The surface that the binder covered on this target, a gamma-glutamylcyclotransferase family protein from Nitrobacteraceae, consisted mostly of loops, bordered by short stretches of helix and strand. It mixed aromatic rings and prolines with acidic and basic side chains. All structures and binding effects described here were predicted by computation, and none was measured.

Target sequence: MSELDCVFVYGTLMSGFDHPMSRRLAAGADLVGPASCRGRLYRVAHYPGLLHSDDAADVVHGELYRLRNVAELMAALDDYESIGPGFEPPTLYLREVVPVTLADGRVQQAWTYIYNRPVDEAKRIVSGKFLEK

The starting design was a 76-residue minibinder that could not be placed reliably on the target: NEDDEDEAFSDLDLALSFLFRFLMRAALRHVRAGDDEGMLAVIRAFRRLVERFGDEDYEDDYEFVLDQIRRFLARQ

Structure prediction before any mutation:
């Protein structure tokens, strides 16, 4: 069974942020480039959350990474996102596979973290972009 | 645009995001080790953050951590 080695990030894990987990991702993965997926982006606390959308006009922008050591780095990302054996459902995020569109138009399946708690529609980030570096 | 800036992610938001996740993982590590004193110290630190910033989002994060701890202990 093939192991998916790509992850789509749309918030604090994006390149250019000087935080411990973004540095670990940058050290253990290759940045493929800017990417987007179908969805809605929200301010859910001090961090963003991605929700699914059936509306083709709803797009979230982020980055695609290809992980060099998938098992090790996915476990670390899951732990950071409060998923996995140490956490009880319902978890803060769920890890799901979504199609992601690269800048050149290619579509790549990738893991991403879907927010798993209620959102406030007034806190939707309509641009779909995490705006600050 | 003041409303957009109020919803923007500041450097403080980013630092608190990492701190929240660190405290949650630390609390659960103490719980798994049976270290009640360590668990309570982390919970008190989290509560002080919530009281200092007074934001409903921080209250929700705090309650999520407590729920995770409760569910883990019930599983034992």
């Amino acid at each position: 069974m093939s192991e998916l080695d790509c992850v789509f990030v749309y918030g604090t894990l994006m390149s250019g942020f000087d935080h411990p987990m973004s540095r670990r991702l940058a050290a253990g993965a290759d940045l493929v480039g800017p990417a987007s997926c179908r969805g809605r982006l929200y301010r859910v606390a001090h961090y963003p959350g991605l929700l699914h959308s059936d509306d083709a006009a709803d797009v979230v922008h982020g980055e695609l990474y290809r992980l060099r050591n998938v098992a090790e780095l996915m476990a670390a990302l899951d732990d950071y996102e409060s998923i996995g054996p140490g956490f009880e459902p319902p978890t803060l995020y769920l890890r799901e596979v979504v199609p992601v569109t690269l800048a050149d138009g290619r579509v790549q399946q990738a893991w991403t973290y879907i927010y798993n708690r209620p959102v406030d529609e007034a806190k939707r980030i309509v641009s779909g972009k995490f705006l600050e570096k | 645009n003041e409303d957009d800036e109020d919803e923007a992610f500041s450097d403080l938001d980013l630092a608190l995001s990492f701190l929240f996740r660190f405290l949650m993982r630390a609390a659960l590590r103490h719980v798994r080790a049976g270290d009640d004193e360590g668990m309570l110290a982390v919970i008190r630190a989290f509560r002080r953050l919530v009281e200092r910033f007074g934001d409903e989002d921080y209250e929700d994060d705090y309650e999520f951590v407590l729920d995770q701890i409760r569910r883990f202990l019930a599983r034992q």

The first variant made two mutations in the binder's helix 2, F18I and R25Q, and the predicted effect was neutral. One exchanged an aromatic ring for a branched aliphatic group, and the other removed a positive charge. The binder's position remained uncertain, so neither could be tied to a contact, and both were left behind.

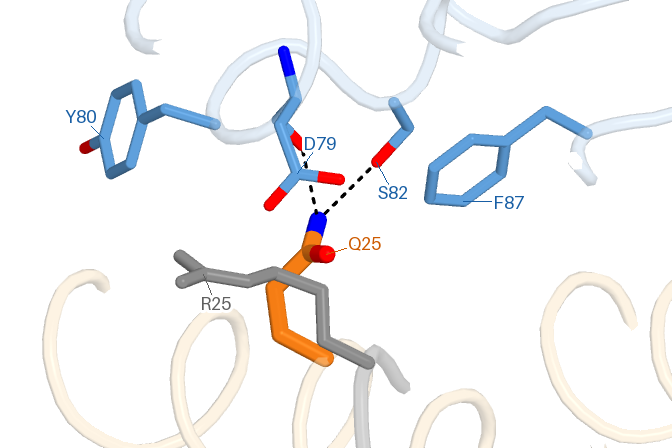
R25Q near target D79, Y80, S82 and F87, with the old side chain gray, the new one orange and target residues blue. In every panel, a dashed line is a polar contact in that particular model; only those that persist from model to model count as bonds in the text.

L14T with F18D, in the same helix, had a negative predicted effect. Two hydrophobic side chains became smaller and polar, one of them charged. Losing nonpolar surface may have been costly, but there was no dependable model of the complex to confirm this.

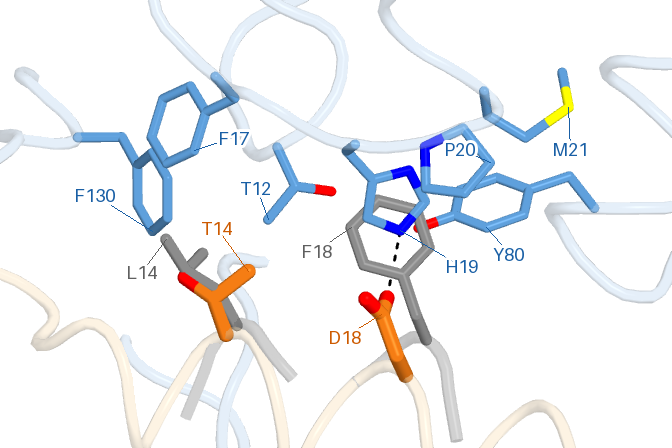
L14T and F18D beside target F17, H19, P20 and F130.

E5P, in helix 1, left predicted binding essentially unchanged. The proline only grazed target R124 and I125, which suggested that it had little to offer the interface. The starting sequence remained the best design so far.

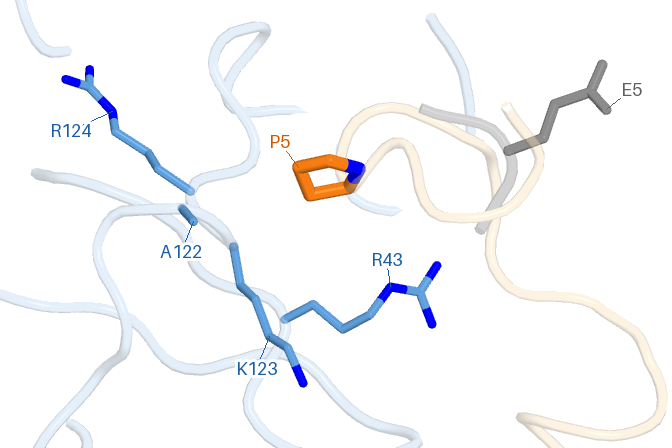
E5P near target R43, K123 and R124, with the old binder superimposed on the new pose.

For L14N with R21I, both in helix 2, the predicted effect was negative. The pair replaced a leucine with a polar amide and an arginine with a hydrophobic group. With the binding mode still unresolved, contacts offered no explanation.

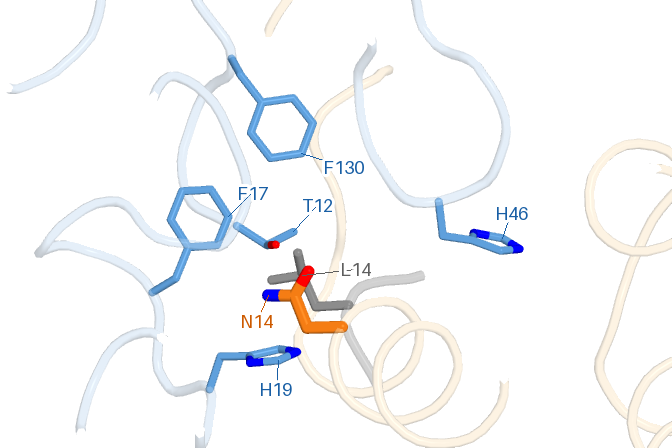
L14N among target T12, F17, H19, H46 and F130.

In helix 4, F64I and Q68K together also gave a negative prediction. They removed an aromatic ring and added a positive charge, but the binder again found no settled position, and the cause stayed unclear.

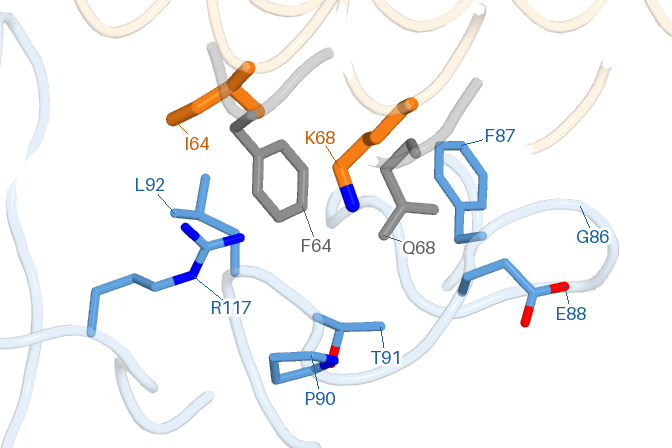
F64I and Q68K near target F87, E88, T91 and L92.

The next variant combined E7R, in the loop after helix 1, with F18W, in helix 2. The predicted effect was positive, and the binder now adopted a defined pose. W18 lay against target H19 and P20, whereas R7 merely brushed target K133. A broad indole ring suits histidine and proline rings, making tryptophan a plausible contributor, although the two mutations were not separated. Both were carried forward in the best design so far.

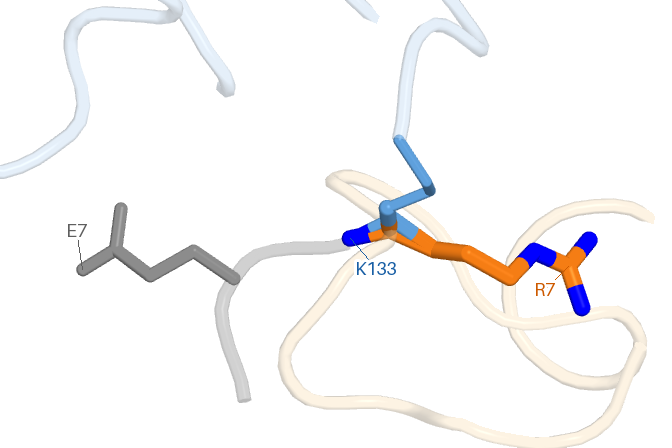
E7R near target K133, with the old binder superimposed on the new pose.

L28S in helix 2 and R71E in helix 4 were predicted to have a negative effect. L28 had rested on target F87, while R71 had lain along target E88 and P90 and hydrogen bonded to the backbone of P89. Serine offers an aromatic ring little surface, and glutamate would bring a like charge close to E88. Either might explain why the pose became uncertain.

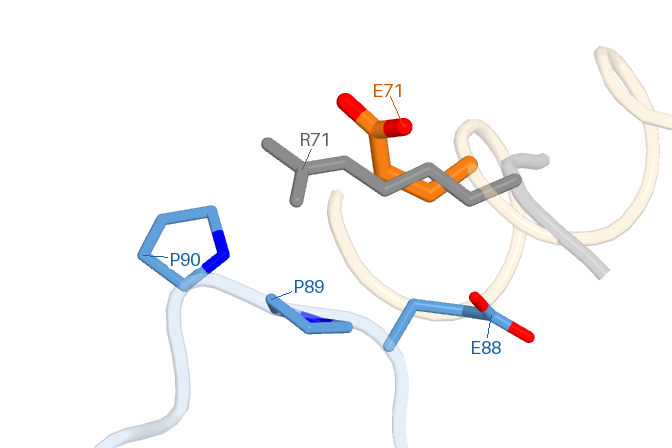
R71E beside target E88, P89 and P90.

R21K alone made no appreciable difference to the prediction. Like arginine, lysine touched target Y80 and formed a salt bridge with E81. It gave up hydrogen bonds to Y93 and the Y80 backbone but gained contact with Y47. A positive charge on a long side chain was apparently sufficient here, and arginine was retained.

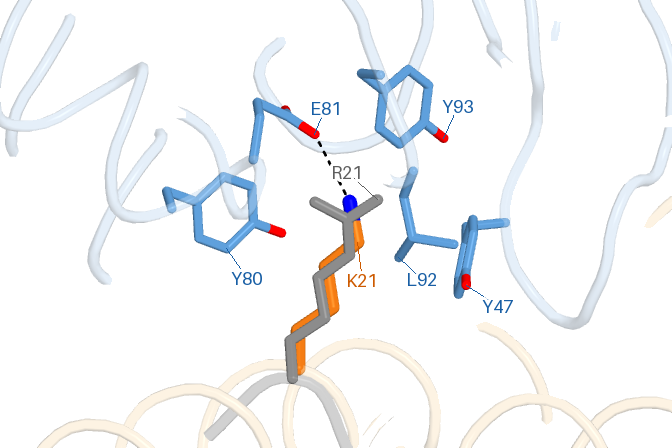
R21K among target Y47, Y80, E81 and Y93.

The predicted effect of R71K was likewise neutral. Lysine preserved the contact with target E88 and the hydrogen bond to the P89 backbone, though it no longer touched P90. Either basic residue seemed able to serve this loop, and the best design so far stood.

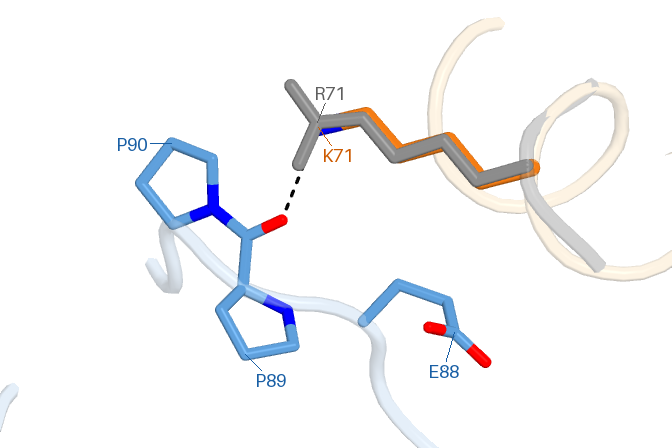
R71K beside target E88, P89 and P90.

Pairing L28F with R75W, in helix 4, produced a negative predicted effect. The leucine had contacted target F87, and R75 had formed a salt bridge with target E88. Tryptophan cannot make that charge pair, and a rigid phenyl ring may have fitted poorly beside F87. The variant lost its defined pose, leaving these possibilities unresolved.

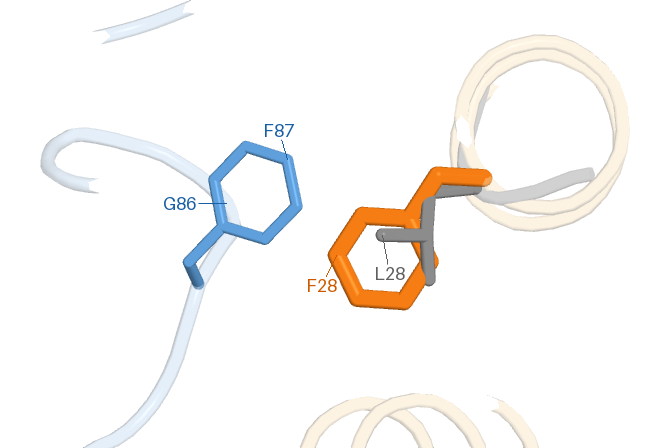
L28F near target G86 and F87.

With Q68K and R71F, the predicted effect was strongly negative. Q68 had lain against target F87 and E88 and hydrogen bonded to the E88 backbone, while R71 had bonded to the P89 backbone. Phenylalanine has neither the charge nor the hydrogen bond donors shared by arginine and lysine, and Q68K may have disturbed the same loop further. No reliable pose survived, and the cost could not be divided between them.

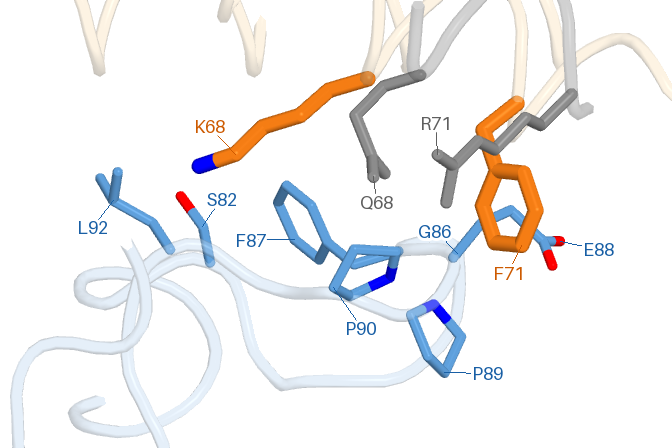
Q68K and R71F near target F87, E88, P89 and P90, with the variant superimposed on the earlier design's pose.

E5K together with L28M had a positive predicted effect. E5 had only skimmed target K133, and K5 made no lasting contact. M28 preserved the contact with target F87, and binder F72 now reached target E88. Flexible methionine may have adapted better to the ring, or the charge reversal may have helped on this acidic binder. Both mutations joined the best design so far.

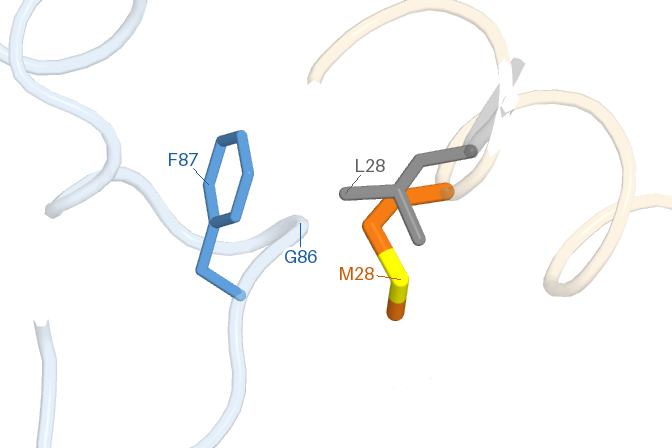
L28M near target G86 and F87.

F9W, in the loop before helix 2, and D13E, within that helix, shifted the prediction in a negative direction. F9 had nestled among target R43, H46, Y47, P48, I125 and F130, but tryptophan lost touch with P48 and I125. E13 still touched target H46 but lacked the salt bridge that D13 made with R43. Binder A8 also lost its backbone hydrogen bond to R43 and its contact with I125. The larger side chains may have displaced this closely fitted segment.

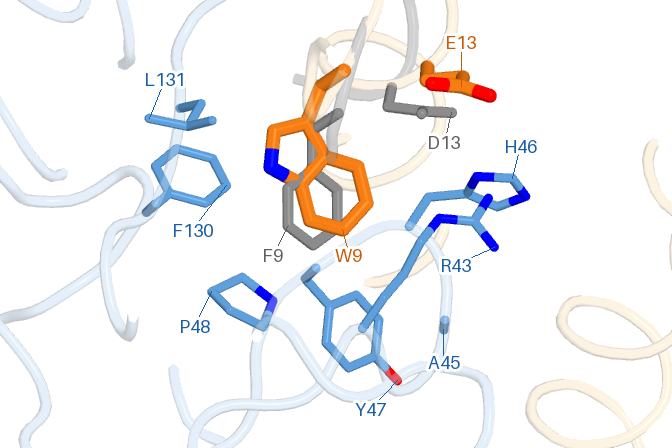
F9W and D13E among target R43, H46, Y47, P48 and F130.

For M24L, in helix 2, the predicted effect was strongly positive. Methionine had made only glancing contact with target S82 and F87, whereas leucine sat against the F87 ring. Binder L16 also gained contact with target H46, and binder F20 with target Y47 and L92. The compact, branched side chain probably let the helix seat better, outweighing the loss of the binder's D57 salt bridge to R43, its R21 contact with Y47 and its F64 contact with R117. This variant became the best design so far.

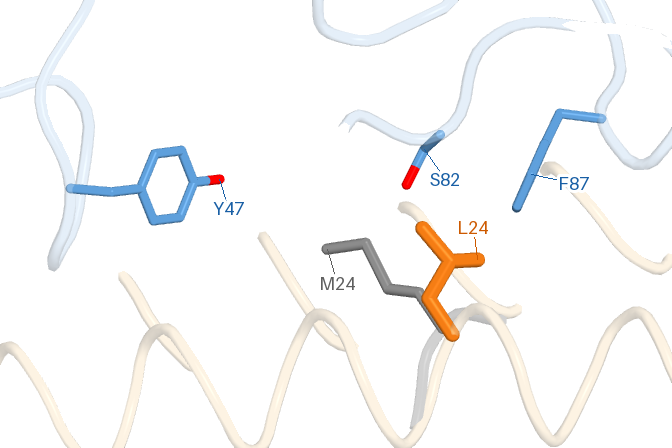
M24L near target Y47, S82 and F87.

Combining F9Y with R21K gave a negative predicted effect. Tyrosine added a hydrogen bond to the backbone of target Y47 but lost contact with I125. Lysine kept the salt bridge with target E81 but not the hydrogen bond to the Y80 backbone. Since R21K had been neutral in an earlier design, the cost might have come from tyrosine, the combination or the changed background.

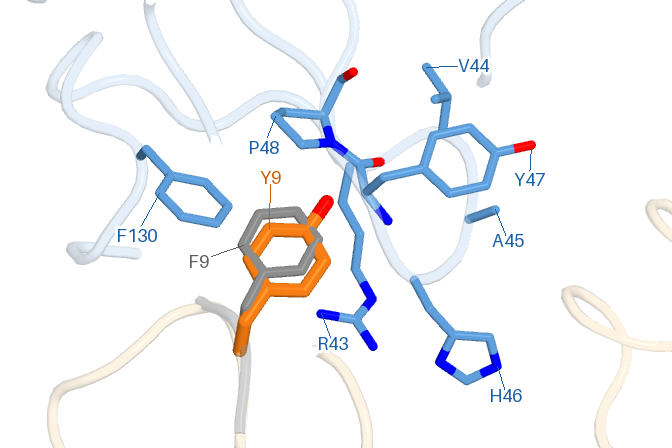
F9Y among target R43, H46, Y47, P48 and F130.

When F9Y was paired instead with its loop neighbor A8P, the predicted effect was neutral. Y9 again missed target I125 but hydrogen bonded to the backbones of A45 and Y47. Proline, which has no backbone NH, lost alanine's hydrogen bond to target R43 and its contact with I125, and binder R7 took over the bond to R43. Binder D13 traded its R43 salt bridge for a hydrogen bond to H46. Gains and losses seemed to cancel, so tyrosine was tolerated in this setting, but the pair was not kept.

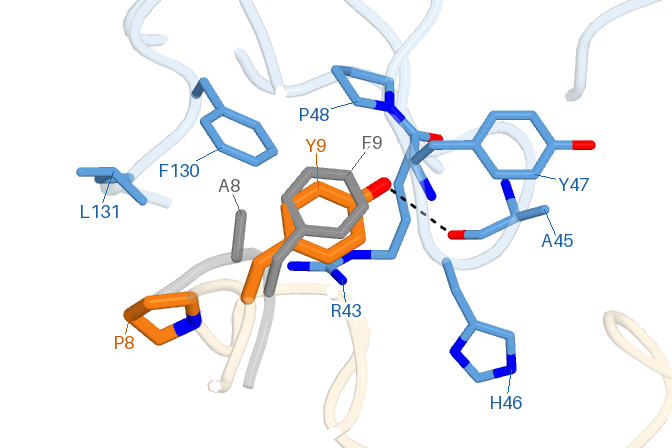
A8P and F9Y near target R43, A45, H46 and Y47.

K5P brought no clear predicted change. The backbone of K5, by now hydrogen bonded to target K133, gave way to a proline that bonded through its backbone to R43 and touched K123 and R124. Binder D6 and R7 gained contacts while A8 and S17 lost some. The amino-terminal segment appeared to have comparable alternative arrangements, and lysine stayed.

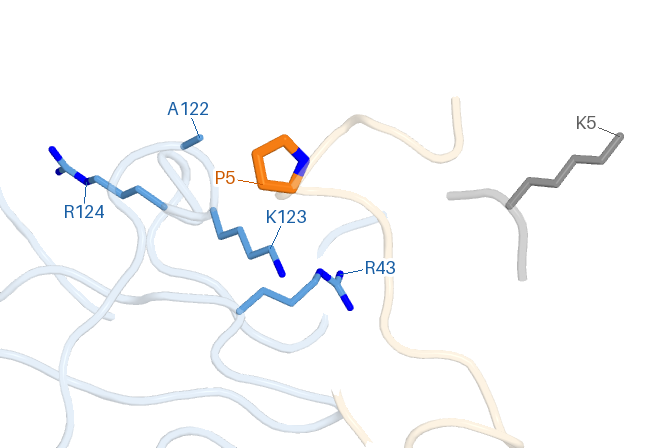
K5P near target R43, K123 and R124, with the old binder superimposed on the new pose.

The best design overall carried E5K, E7R, F18W, M24L and L28M. It had a confidently modelled interface and was predicted to bind far better than the starting design.

Final sequence: NEDDKDRAFSDLDLALSWLFRFLLRAAMRHVRAGDDEGMLAVIRAFRRLVERFGDEDYEDDYEFVLDQIRRFLARQ

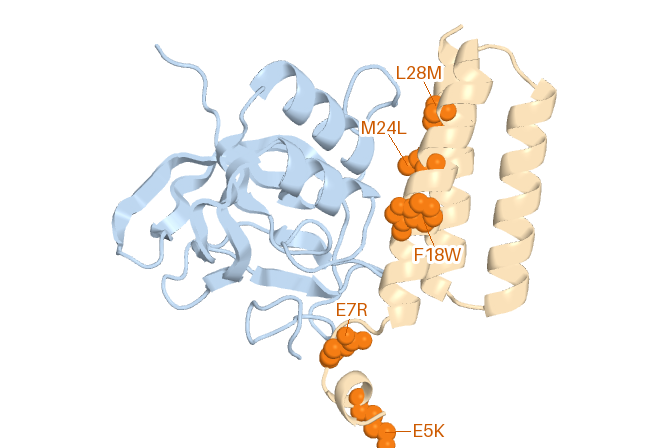
The final complex, with the target pale blue, the binder pale orange and side chains that differ from the start as orange spheres.

For this target, the predictions favored a hydrophobic face on the binder's helix 2. Leucine at 24, the clearest single gain, shared target F87 with methionine at 28. W18 covered target H19 and P20, F20 met Y47 and L92, and L14 met F17 and F130. In the preceding loop, phenylalanine at 9 fitted the site around target Y47, P48 and F130, with the short D13 nearby to pair with R43.

The favored designs also met the target's acidic residues with positive charges: arginine or lysine at binder position 21 for E81, R25 for D79, and R75 for E88. Glutamine at 68 and a basic residue at 71 hydrogen bonded to the backbone of the target loop from E88 to P90. Position 5 was comparatively permissive.

The predictions disfavored variants with polar residues at 14, serine or phenylalanine at 28, lysine at 68, glutamate or phenylalanine at 71, tryptophan at 75, or enlarged side chains at both 9 and 13. Each of these mutations appeared only with a partner, so they marked changes to avoid with less certainty than a single mutation would have given.